Designing a minibinder for Methanobrevibacter adenosine kinase

The target is adenosine kinase from Methanobrevibacter.

Target sequence: MGSVSESSKEDLLVSFDPGQDLGMYDTKKLIDVIENTTILFGNHHEYERILDALEVDLNGLREMGPKILVKTCGASGCEIYSNEDKIKIDAIPTEAIDPTGAGDSYRAGFLSRFLNGESLEESAKFASSVSSFIIQHQGCQTNMPTFDEAFERMNEFY

Starting binder: MIRFYRDGGGWFLVVDKKKFTSNVLELAEEFLRRIDDEGKERELRELDEIIEKSEDNKEELQFKLLFFLFQASKELLQ

Predicted complex (target, then binder):
């Protein structure tokens, strides 16, 4: 009797991307957002702004609410923090002609795998592959990969 | 359920993980209906095309739906 009701639970994933206008949040609002976020995405600069606004270091942020922190660092790859673990994924070496859309494409790639049950490591590798296609040309729409293309490049490099 | 919106300068995606895995087409159609209710004709045609081209390939639809939300939808929904 009880196992049926317990096994049917569904969880909503809340993903937050702070963007360039982070300063428009007051501190109280930002704390509420952080405490209710499942995955926080951001680049190095966005993370520094959040840490400064909340007056915490990265460990403090990790304790506040987001189960997963995804920090993109351009050519240095990305760092993913979950519970007590830290995962680092190297960037695929690609000549970056136009970084426009890299963050959006990374998030799309990452979540497409993670929501489908893949590990954080696999999700980040796929996301890095997607981004590598987008930054190779001017105008992100002209170099959008198919799933299979991004998956092939991921497996070729990692 | 799937929602993508802007609040206080940041962007939020809220998505039902189980439905994304088991029936991403239903989530895509839910978002399509929201765009239609908002009268966003270009977005409607773009998402409808994604669904038509990808509905037989779960992983492609999962990927293209999210890409639409984070990139094309941001540009169009502002």
């Amino acid at each position: 009797m009880g196992s049926v009701s317990e096994s049917s639970k569904e969880d909503l994933l809340v993903s937050f991307d702070p963007g360039q206008d982070l300063g428009m949040y007051d501190t109280k609002k930002l704390i509420d957002v952080i405490e209710n976020t499942t995955i926080l995405f951001g680049n190095h600069h966005e993370y520094e702004r959040i840490l400064d606004a909340l007056e915490v270091d990265l460990n403090g942020l990790r304790e506040m609410g987001p189960k997963i922190l995804v920090k993109t660092c351009g050519a240095s790859g990305c760092e993913i923090y979950s519970n007590e673990d830290k995962i680092k994924i190297d960037a695929i070496p690609t000549e970056a002609i136009d970084p426009t859309g890299a963050g959006d494409s990374y998030r799309a790639g990452f979540l497409s795998r993670f929501l489908n049950g893949e590990s954080l490591e696999e999700s980040a590798k796929f996301a890095s592959s997607v981004s590598s296609f987008i930054i190779q040309h001017q105008g992100c729409q002209t170099n959008m990969p198919t799933f299979d293309e991004a998956f092939e490049r991921m497996n070729e490099f990692y | 359920m799937i929602r993508f919106y802007r609040d206080g300068g940041g962007w939020f995606l809220v998505v039902d993980k189980k439905k994304f895995t088991s029936n991403v087409l239903e989530l895509a159609e839910e978002f399509l209906r929201r765009i239609d209710d908002e009268g966003k004709e270009r977005e409607l045609r773009e998402l409808d095309e994604i669904i038509e081209k990808s509905e037989d390939n779960k992983e492609e639809l999962q990927f293209k739906l999210l890409f639409f939300l984070f990139q094309a939808s941001k540009e169009l929904l502002q």

All structures and binding outcomes here are computed predictions, not measurements.

1. Should K17Q+E60T+Q71I boost binding, given that the binder's Lys17 touches target Asp11, Leu13 and Leu115, its Glu60 meets target Thr146 and Phe147, and its Gln71 grazes target Asp104? No, a decline is predicted, and the start remains the incumbent. Binder Gln17 loses the backbone bond to target Asp11, and binder Glu59 its salt bridge to target Arg113, perhaps outweighing Ile71's added packing.

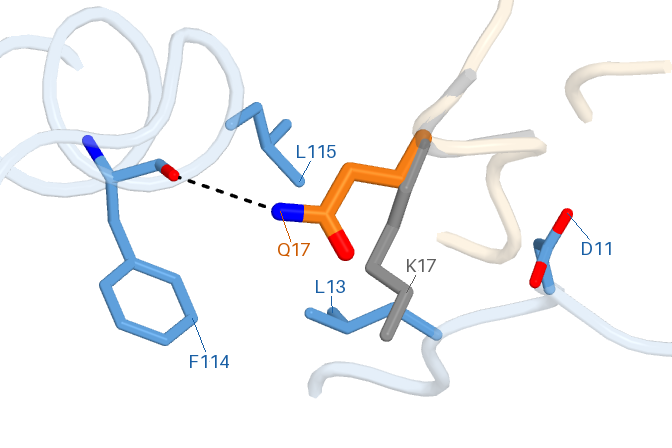
K17Q near target Asp11, Leu13 and Leu115, with the old side chain gray, the new one orange and target residues blue. The close-ups each come from a single predicted structure, whose polar contacts are dashed; only those that persist from model to model count as bonds in the text.

2. Does W11Q+F12M+F63L improve binding, where Trp11 pairs backbones with target Asp17, Phe12 touches target Phe16 and Val33, and Phe63 sits among target Phe126, Val130 and Phe147? Yes, by prediction, and it becomes the incumbent. Gln11 adds a hydrogen bond to target Arg107, Met12 keeps both contacts, and Leu63 meets target Ala108, Phe126 and Met144. The new bond or an easier pocket fit may help, though no edit is isolated.

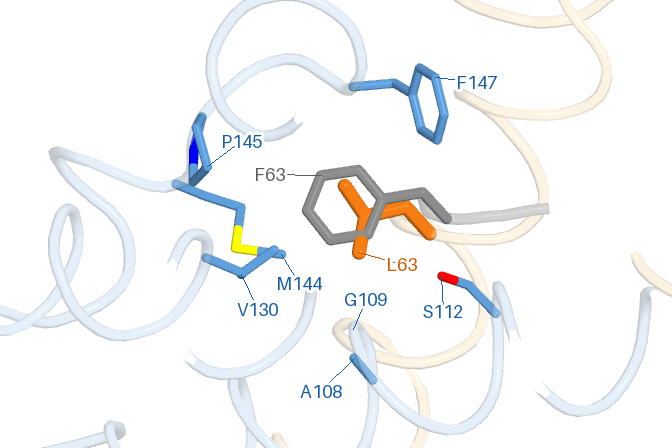
F63L among target Ala108, Val130, Met144 and Phe147.

3. Suppose D7V+K17P+Q62N replaces the residues bonded to target Lys29, Asp11 and Asn116, respectively. Is the binder poorer? Yes, a poorer one is predicted. All three bonds disappear, despite new backbone bonds to target Tyr25. Valine cannot form a salt bridge and proline has no amide hydrogen, which may contribute.

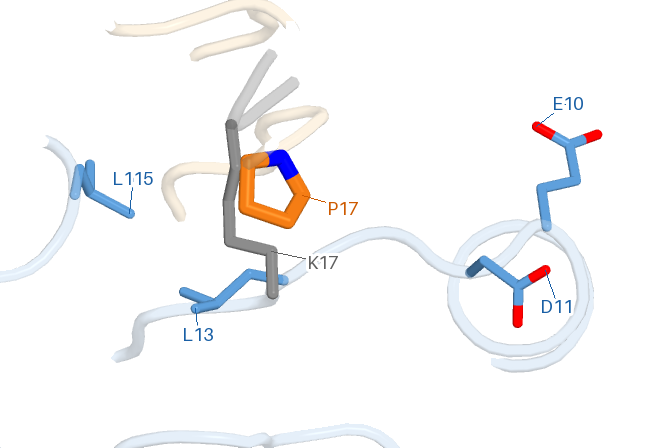
K17P beside target Glu10, Asp11, Leu13 and Leu115.

4. Binder Gln11 bonds to target Arg107, binder Val14 touches target Leu12 and Val14, and binder Phe70 lies against target Asp104, Arg107, Ala108 and Leu111. True or false: Q11T+V14L+F70Y boosts affinity? False; predicted affinity stays level, and the incumbent stays. Thr11 loses the Arg107 bond, but Leu14 and Tyr70 keep the same partners, suggesting that similar side chains are tolerated there.

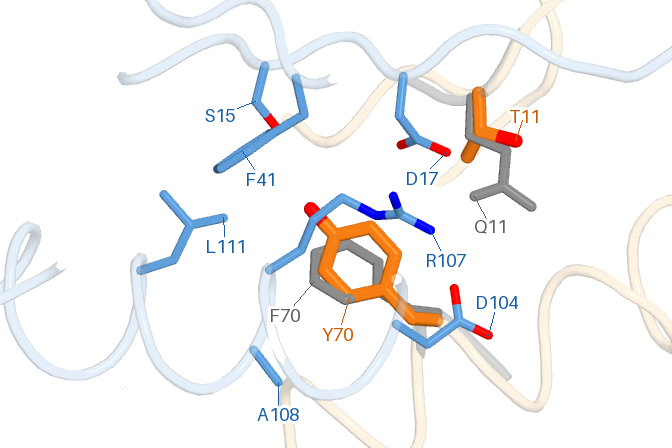
F70Y and Q11T near target Asp17, Asp104, Arg107 and Leu111.

5. Does L13R+E46R+F70M give the target a stronger partner, when Leu13 pairs backbones with target Ser15, Glu46 grazes target Gln141, and Phe70 covers the target's Asp104 helix? No, a much weaker one is predicted. The binder shifts, Arg13 trades strand pairing for a salt bridge to target Asp11, and Met70 loses target Ala108 and Leu111. The bridge probably cannot repay those losses.

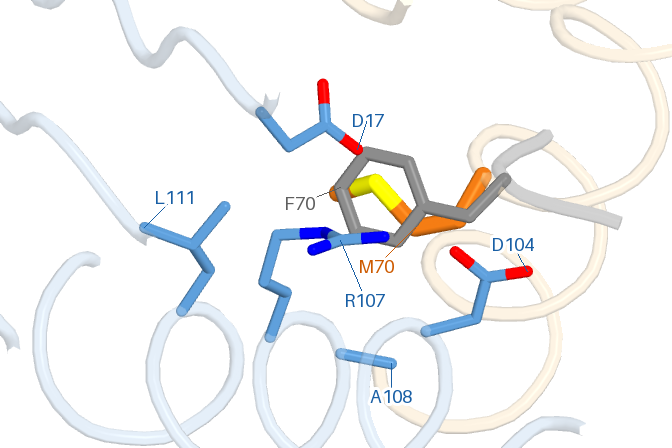
F70M near target Asp104, Arg107, Ala108 and Leu111.

6. Binder Gly10 skims target Phe16, while binder Phe67 and Phe70 both touch target Asp104 and Ala108. Is G10F+F67E+F70E going to bind worse? Yes, worse in the prediction. Phe10 gains broad contact and Glu70 bridges to target Arg107, but both glutamates lose Ala108, and binder Gln11 loses its strand pairing. Negative charge near target Asp104 plausibly adds repulsion.

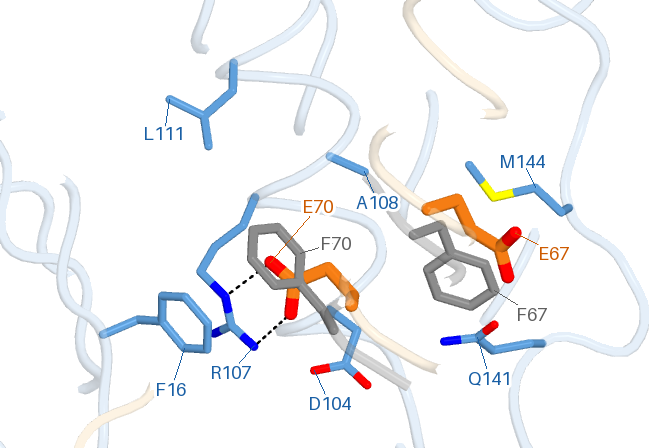
F67E and F70E near target Asp104, Arg107, Ala108 and Met144.

7. Should M1F+G8A+L63Q boost binding, with Met1 on target Leu12, Gly8 brushing target Lys29, and Leu63 against target Phe126 and Met144? No, expect a steep decline. The pose moves, Phe1 finds no stable partner, Ala8 meets target Lys29 and Val33, and Gln63 bonds to target Arg113. A polar amide probably suits the greasy pocket poorly.

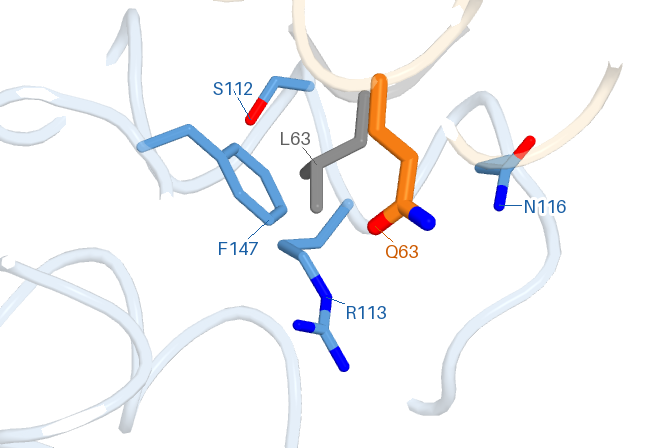
L63Q near target Arg113, Asn116 and Phe147, with the old binder overlaid on the new pose.

8. Does D7N+F20V+T21R improve binding, where Asp7 bridges to target Lys29, Phe20 covers target Ser112 and Leu115, and Thr21 touches target Asn116? No, predicted binding is far worse. Asn7 exchanges the bridge for a backbone bond to target Tyr25, and neither Val20 nor Arg21 holds a contact. The binder's first helix likely loses much of its grip.

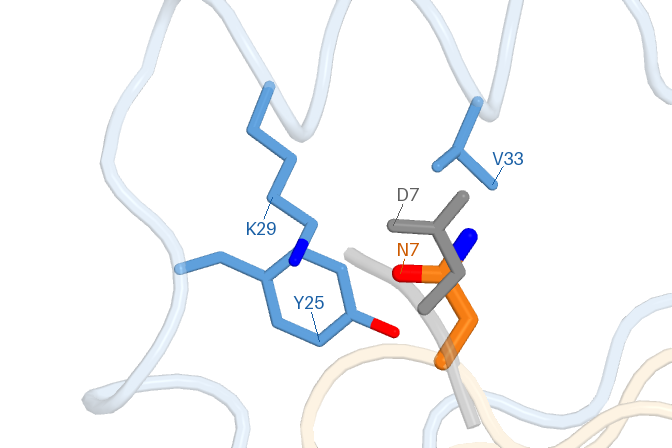
D7N near target Tyr25, Lys29 and Val33.

9. Suppose M12I+K18G+L63R alters Met12 on target Phe16 and Val33, Lys18 near target Asp11, and Leu63 in the target's Phe126 pocket. Is the binder poorer? Yes, it is predicted to be far poorer. No reliable bound arrangement emerges, so contacts cannot explain this round, although burying arginine's charge is a plausible cost.

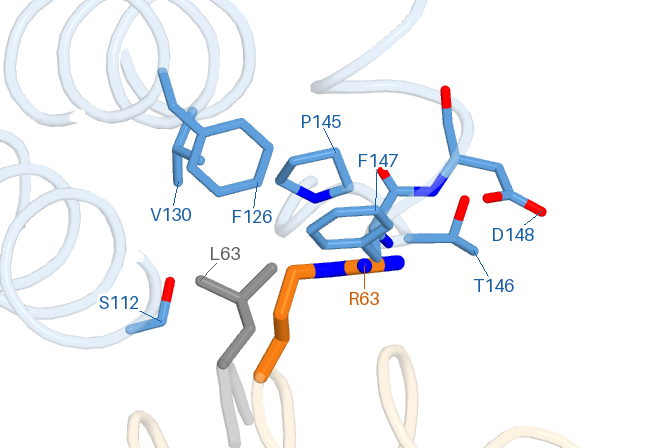
L63R near target Phe126, Val130 and Phe147, with the variant overlaid on the earlier pose.

10. Binder Gly8 lies near target Lys29, Phe20 on target Ser112 and Leu115, and Leu63 on target Ala108 and Phe126. True or false: G8D+F20G+L63Y raises affinity? False; computed affinity falls sharply. Asp8 touches Lys29, but Gly20 hardly reaches the target, and Tyr63 leaves those partners for target Val130, Pro145 and Phe147. Lost aromatic packing and a bulkier pocket residue may both matter.

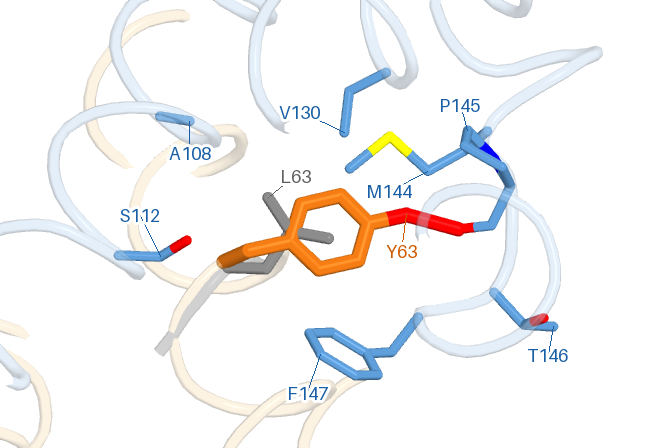
L63Y among target Val130, Met144, Pro145 and Phe147.

11. Does K17P+F67R+Q71L make a stronger partner, when Lys17 bonds to target Asp11, Phe67 touches target Asp104, Ser105, Ala108 and Met144, and Gln71 bonds to target Asp104? No, a far weaker one is predicted. Both bonds vanish, and Arg67 hydrogen-bonds to target Ser105 and Cys140 but leaves Ala108. Charge may be a poor substitute for the ring's packing.

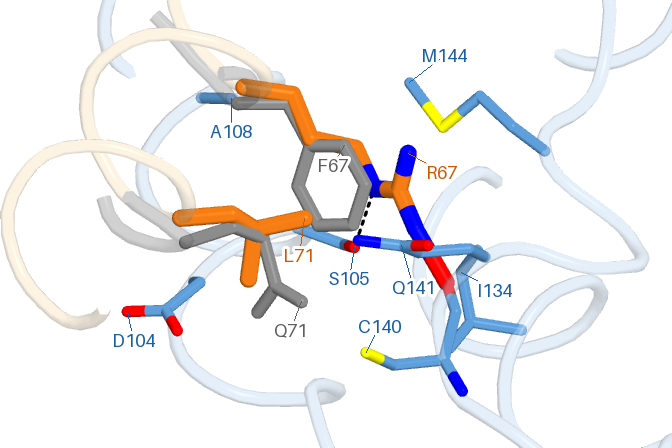
F67R and Q71L near target Asp104, Ser105, Cys140 and Met144.

12. Is Q11I+D16N+F67I going to bind worse, given Gln11's bond to target Arg107, Asp16's faint contact with target Leu12, and Phe67's seat between target Ala108 and Met144? No, about equally by prediction, so the incumbent stays. Ile11 keeps only its backbone pairing, Asn16 settles on Leu12, and Ile67 retains Ala108 and Met144. Nonpolar bulk may suffice at binder position 67.

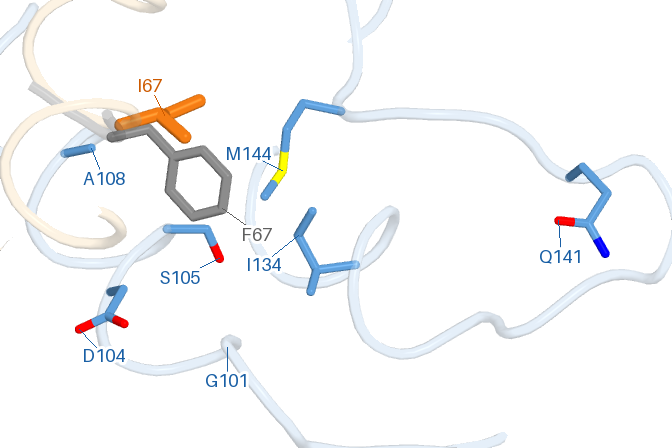
F67I near target Asp104, Ser105, Ala108 and Met144.

13. Should G10A+F20L+K64R boost binding, with Gly10 skimming target Pro18, Phe20 on target Ser112 and Leu115, and Lys64 on target Met144? No, expect a large decline. Ala10 and Arg64 bond to the target backbone at Pro18 and Pro145, but Leu20 loses Ser112 and binder Val15 loses target Leu13. Leucine may be too small to replace the ring.

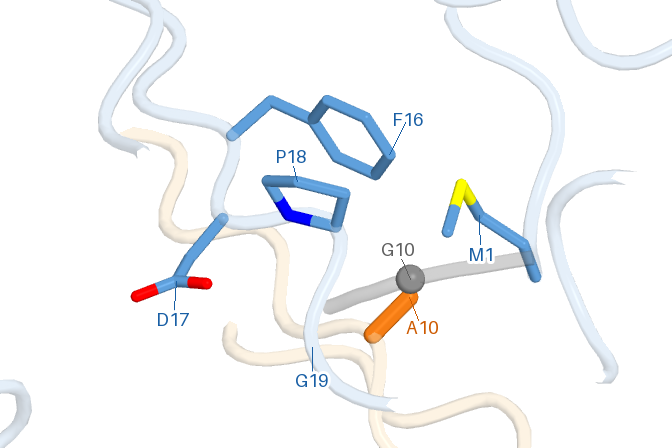
G10A beside target Phe16, Asp17, Pro18 and Gly19.

14. Does L13M+E43W+E59D improve binding, where Leu13 pairs with target Ser15, Glu43 has no lasting contact, and Glu59 bridges to target Arg113? Yes, predicted binding improves, making this the incumbent. Met13 and Asp59 preserve those interactions, and Trp43 only grazes target Gln141. Nearby, binder Gly10 gains a backbone bond to target Pro18, but other contacts are lost, leaving the gain without a clear explanation.

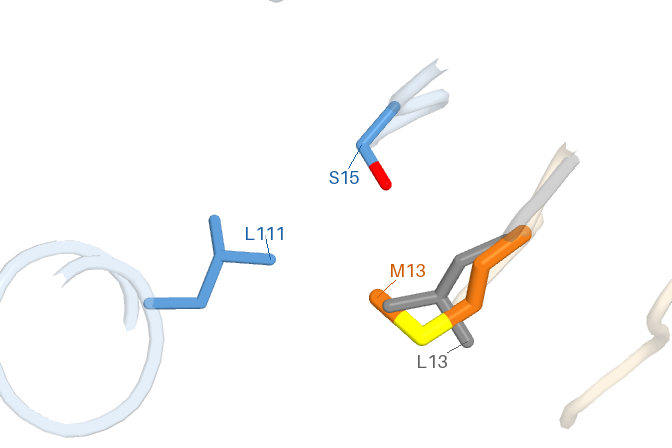
L13M near target Ser15 and Leu111.

15. Suppose K18L+L63M+F70K changes Lys18, now bridged to target Asp11, Leu63 in its pocket, and Phe70 on target Asp104, Arg107 and Ala108. Is the binder poorer? Yes, much poorer as modelled. Leu18 loses the bridge, Met63 loses target Ala108 and Val130, and Lys70 bridges to target Asp17 but approaches Arg107. Thinner packing and charge repulsion are likely costs.

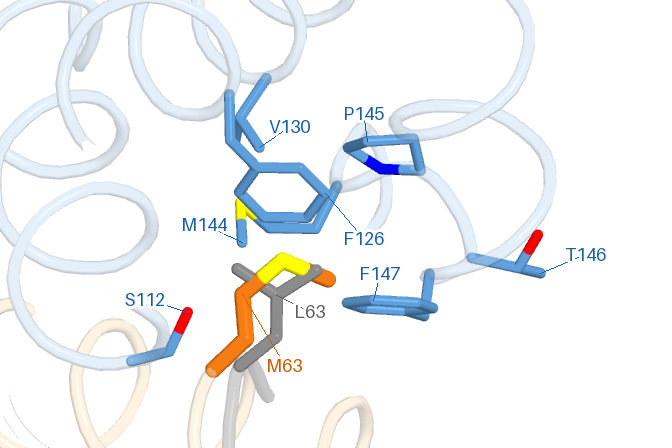
L63M among target Phe126, Val130 and Met144.

16. Binder Lys17 pairs with target Asp11, while binder Lys64 and Phe67 both touch target Met144. True or false: K17P+K64Y+F67Y boosts affinity? False; predicted affinity is level, and the incumbent stays. Pro17 keeps only target Leu115, while Tyr64 bonds to target Pro145's backbone and Tyr67 reaches target Ala108. The tyrosines may offset the lost pairing.

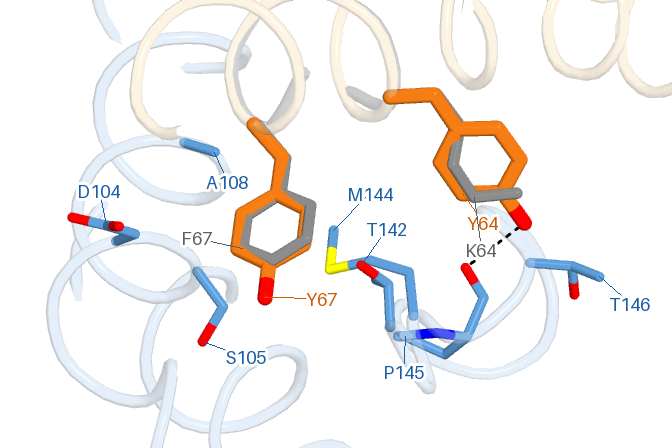
F67Y and K64Y near target Ala108, Met144 and Pro145.

17. Does K17G+F70L+Q71K make a stronger partner, when Lys17 pairs with target Asp11 and both Phe70 and Gln71 engage target Asp104? No, a weaker one is expected. Gly17 scarcely makes contact, Leu70 keeps only target Arg107 and Ala108, and Lys71 turns to target Gln141. Releasing Asp11 and Asp104 together may explain the decline.

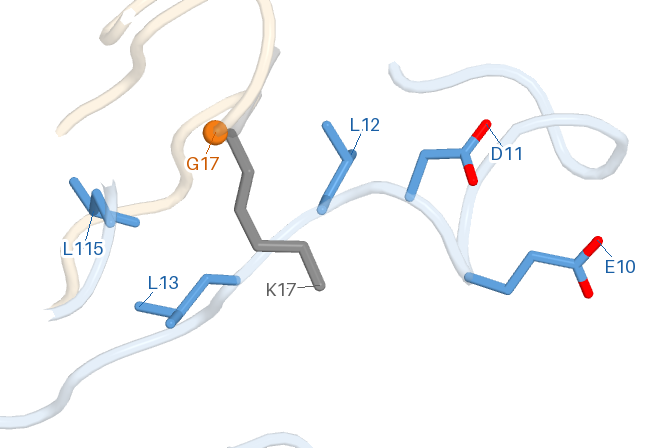
K17G beside target Asp11, Leu13 and Leu115.

18. Is E60Q+K64Y+F67Y going to bind worse, with Glu60 bonded to target Phe147's backbone and both Lys64 and Phe67 on target Met144? No, about equally by prediction, and it is not adopted. Gln60 keeps the bond, apparently needing no charge. Tyr64 bonds to the backbone of target Met144 and Pro145, and Tyr67 adds target Ala108, but binder Lys74 loses its bridge to target Asp17, possibly cancelling any gain.

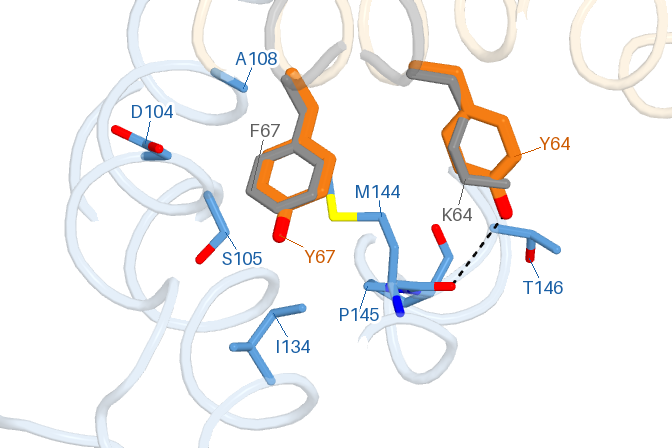
F67Y and K64Y near target Ser105, Met144, Pro145 and Thr146.

19. Should E60Q+F67Y+F70I boost binding, given Glu60's bond to target Phe147 and the two binder rings lying along the target's Asp104 helix? No, expect no change, and the incumbent stays. Gln60 keeps its bond, Tyr67 bonds to target Cys140's backbone, and Ile70 retains target Asp104, Arg107 and Ala108. Covering that patch seems to matter more than aromaticity.

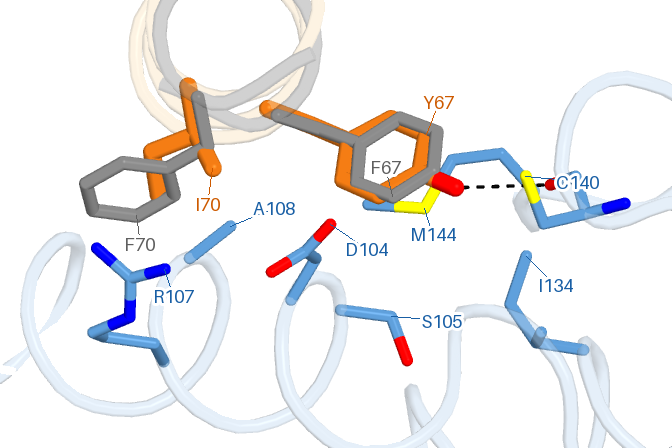
F67Y and F70I near target Asp104, Arg107, Ala108 and Cys140.

The best predicted design comes from round 14 and carries W11Q+F12M+L13M+E43W+E59D+F63L: MIRFYRDGGGQMMVVDKKKFTSNVLELAEEFLRRIDDEGKERWLRELDEIIEKSEDNKDELQLKLLFFLFQASKELLQ

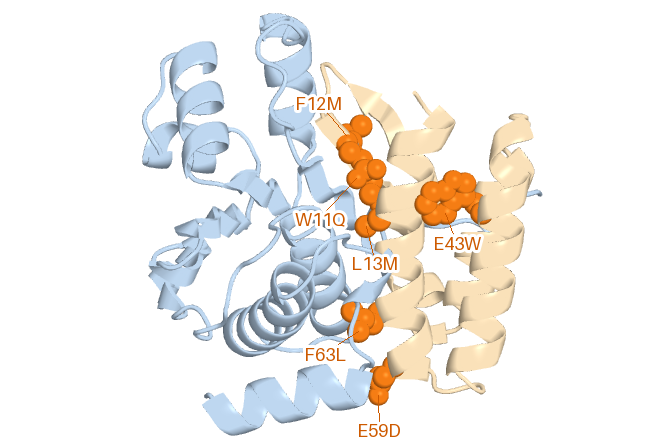
The final complex, with the target pale blue, the binder pale orange and side chains changed from the start as orange spheres.

The predictions favor a binder whose residues 10 to 17 pair backbones with the target from Pro18 back to Asp11. Methionines at binder positions 12 and 13 and valines at 14 and 15 suit this strand. Lys17 is the safest choice at its end, and binder Phe20 should keep its ring on target Ser112 and Leu115, since every smaller replacement accompanies a large predicted loss.

On the binder's last helix, they favor leucine at 63 for the target's Phe126 pocket, and phenylalanine, tyrosine or isoleucine at 67 and 70. Polar contacts flank this core: an acid at binder position 59 meets target Arg113, binder Gln62 meets target Asn116, and binder Gln71 and Lys74 meet target Asp104.

They disfavor charge at binder positions 63, 67 and 70, glutamine, tyrosine or methionine at 63, and arginine at 13. Because every round combines edits, these preferences are inferences, but extra polar bonds seldom appear to repay lost nonpolar packing or strand pairing.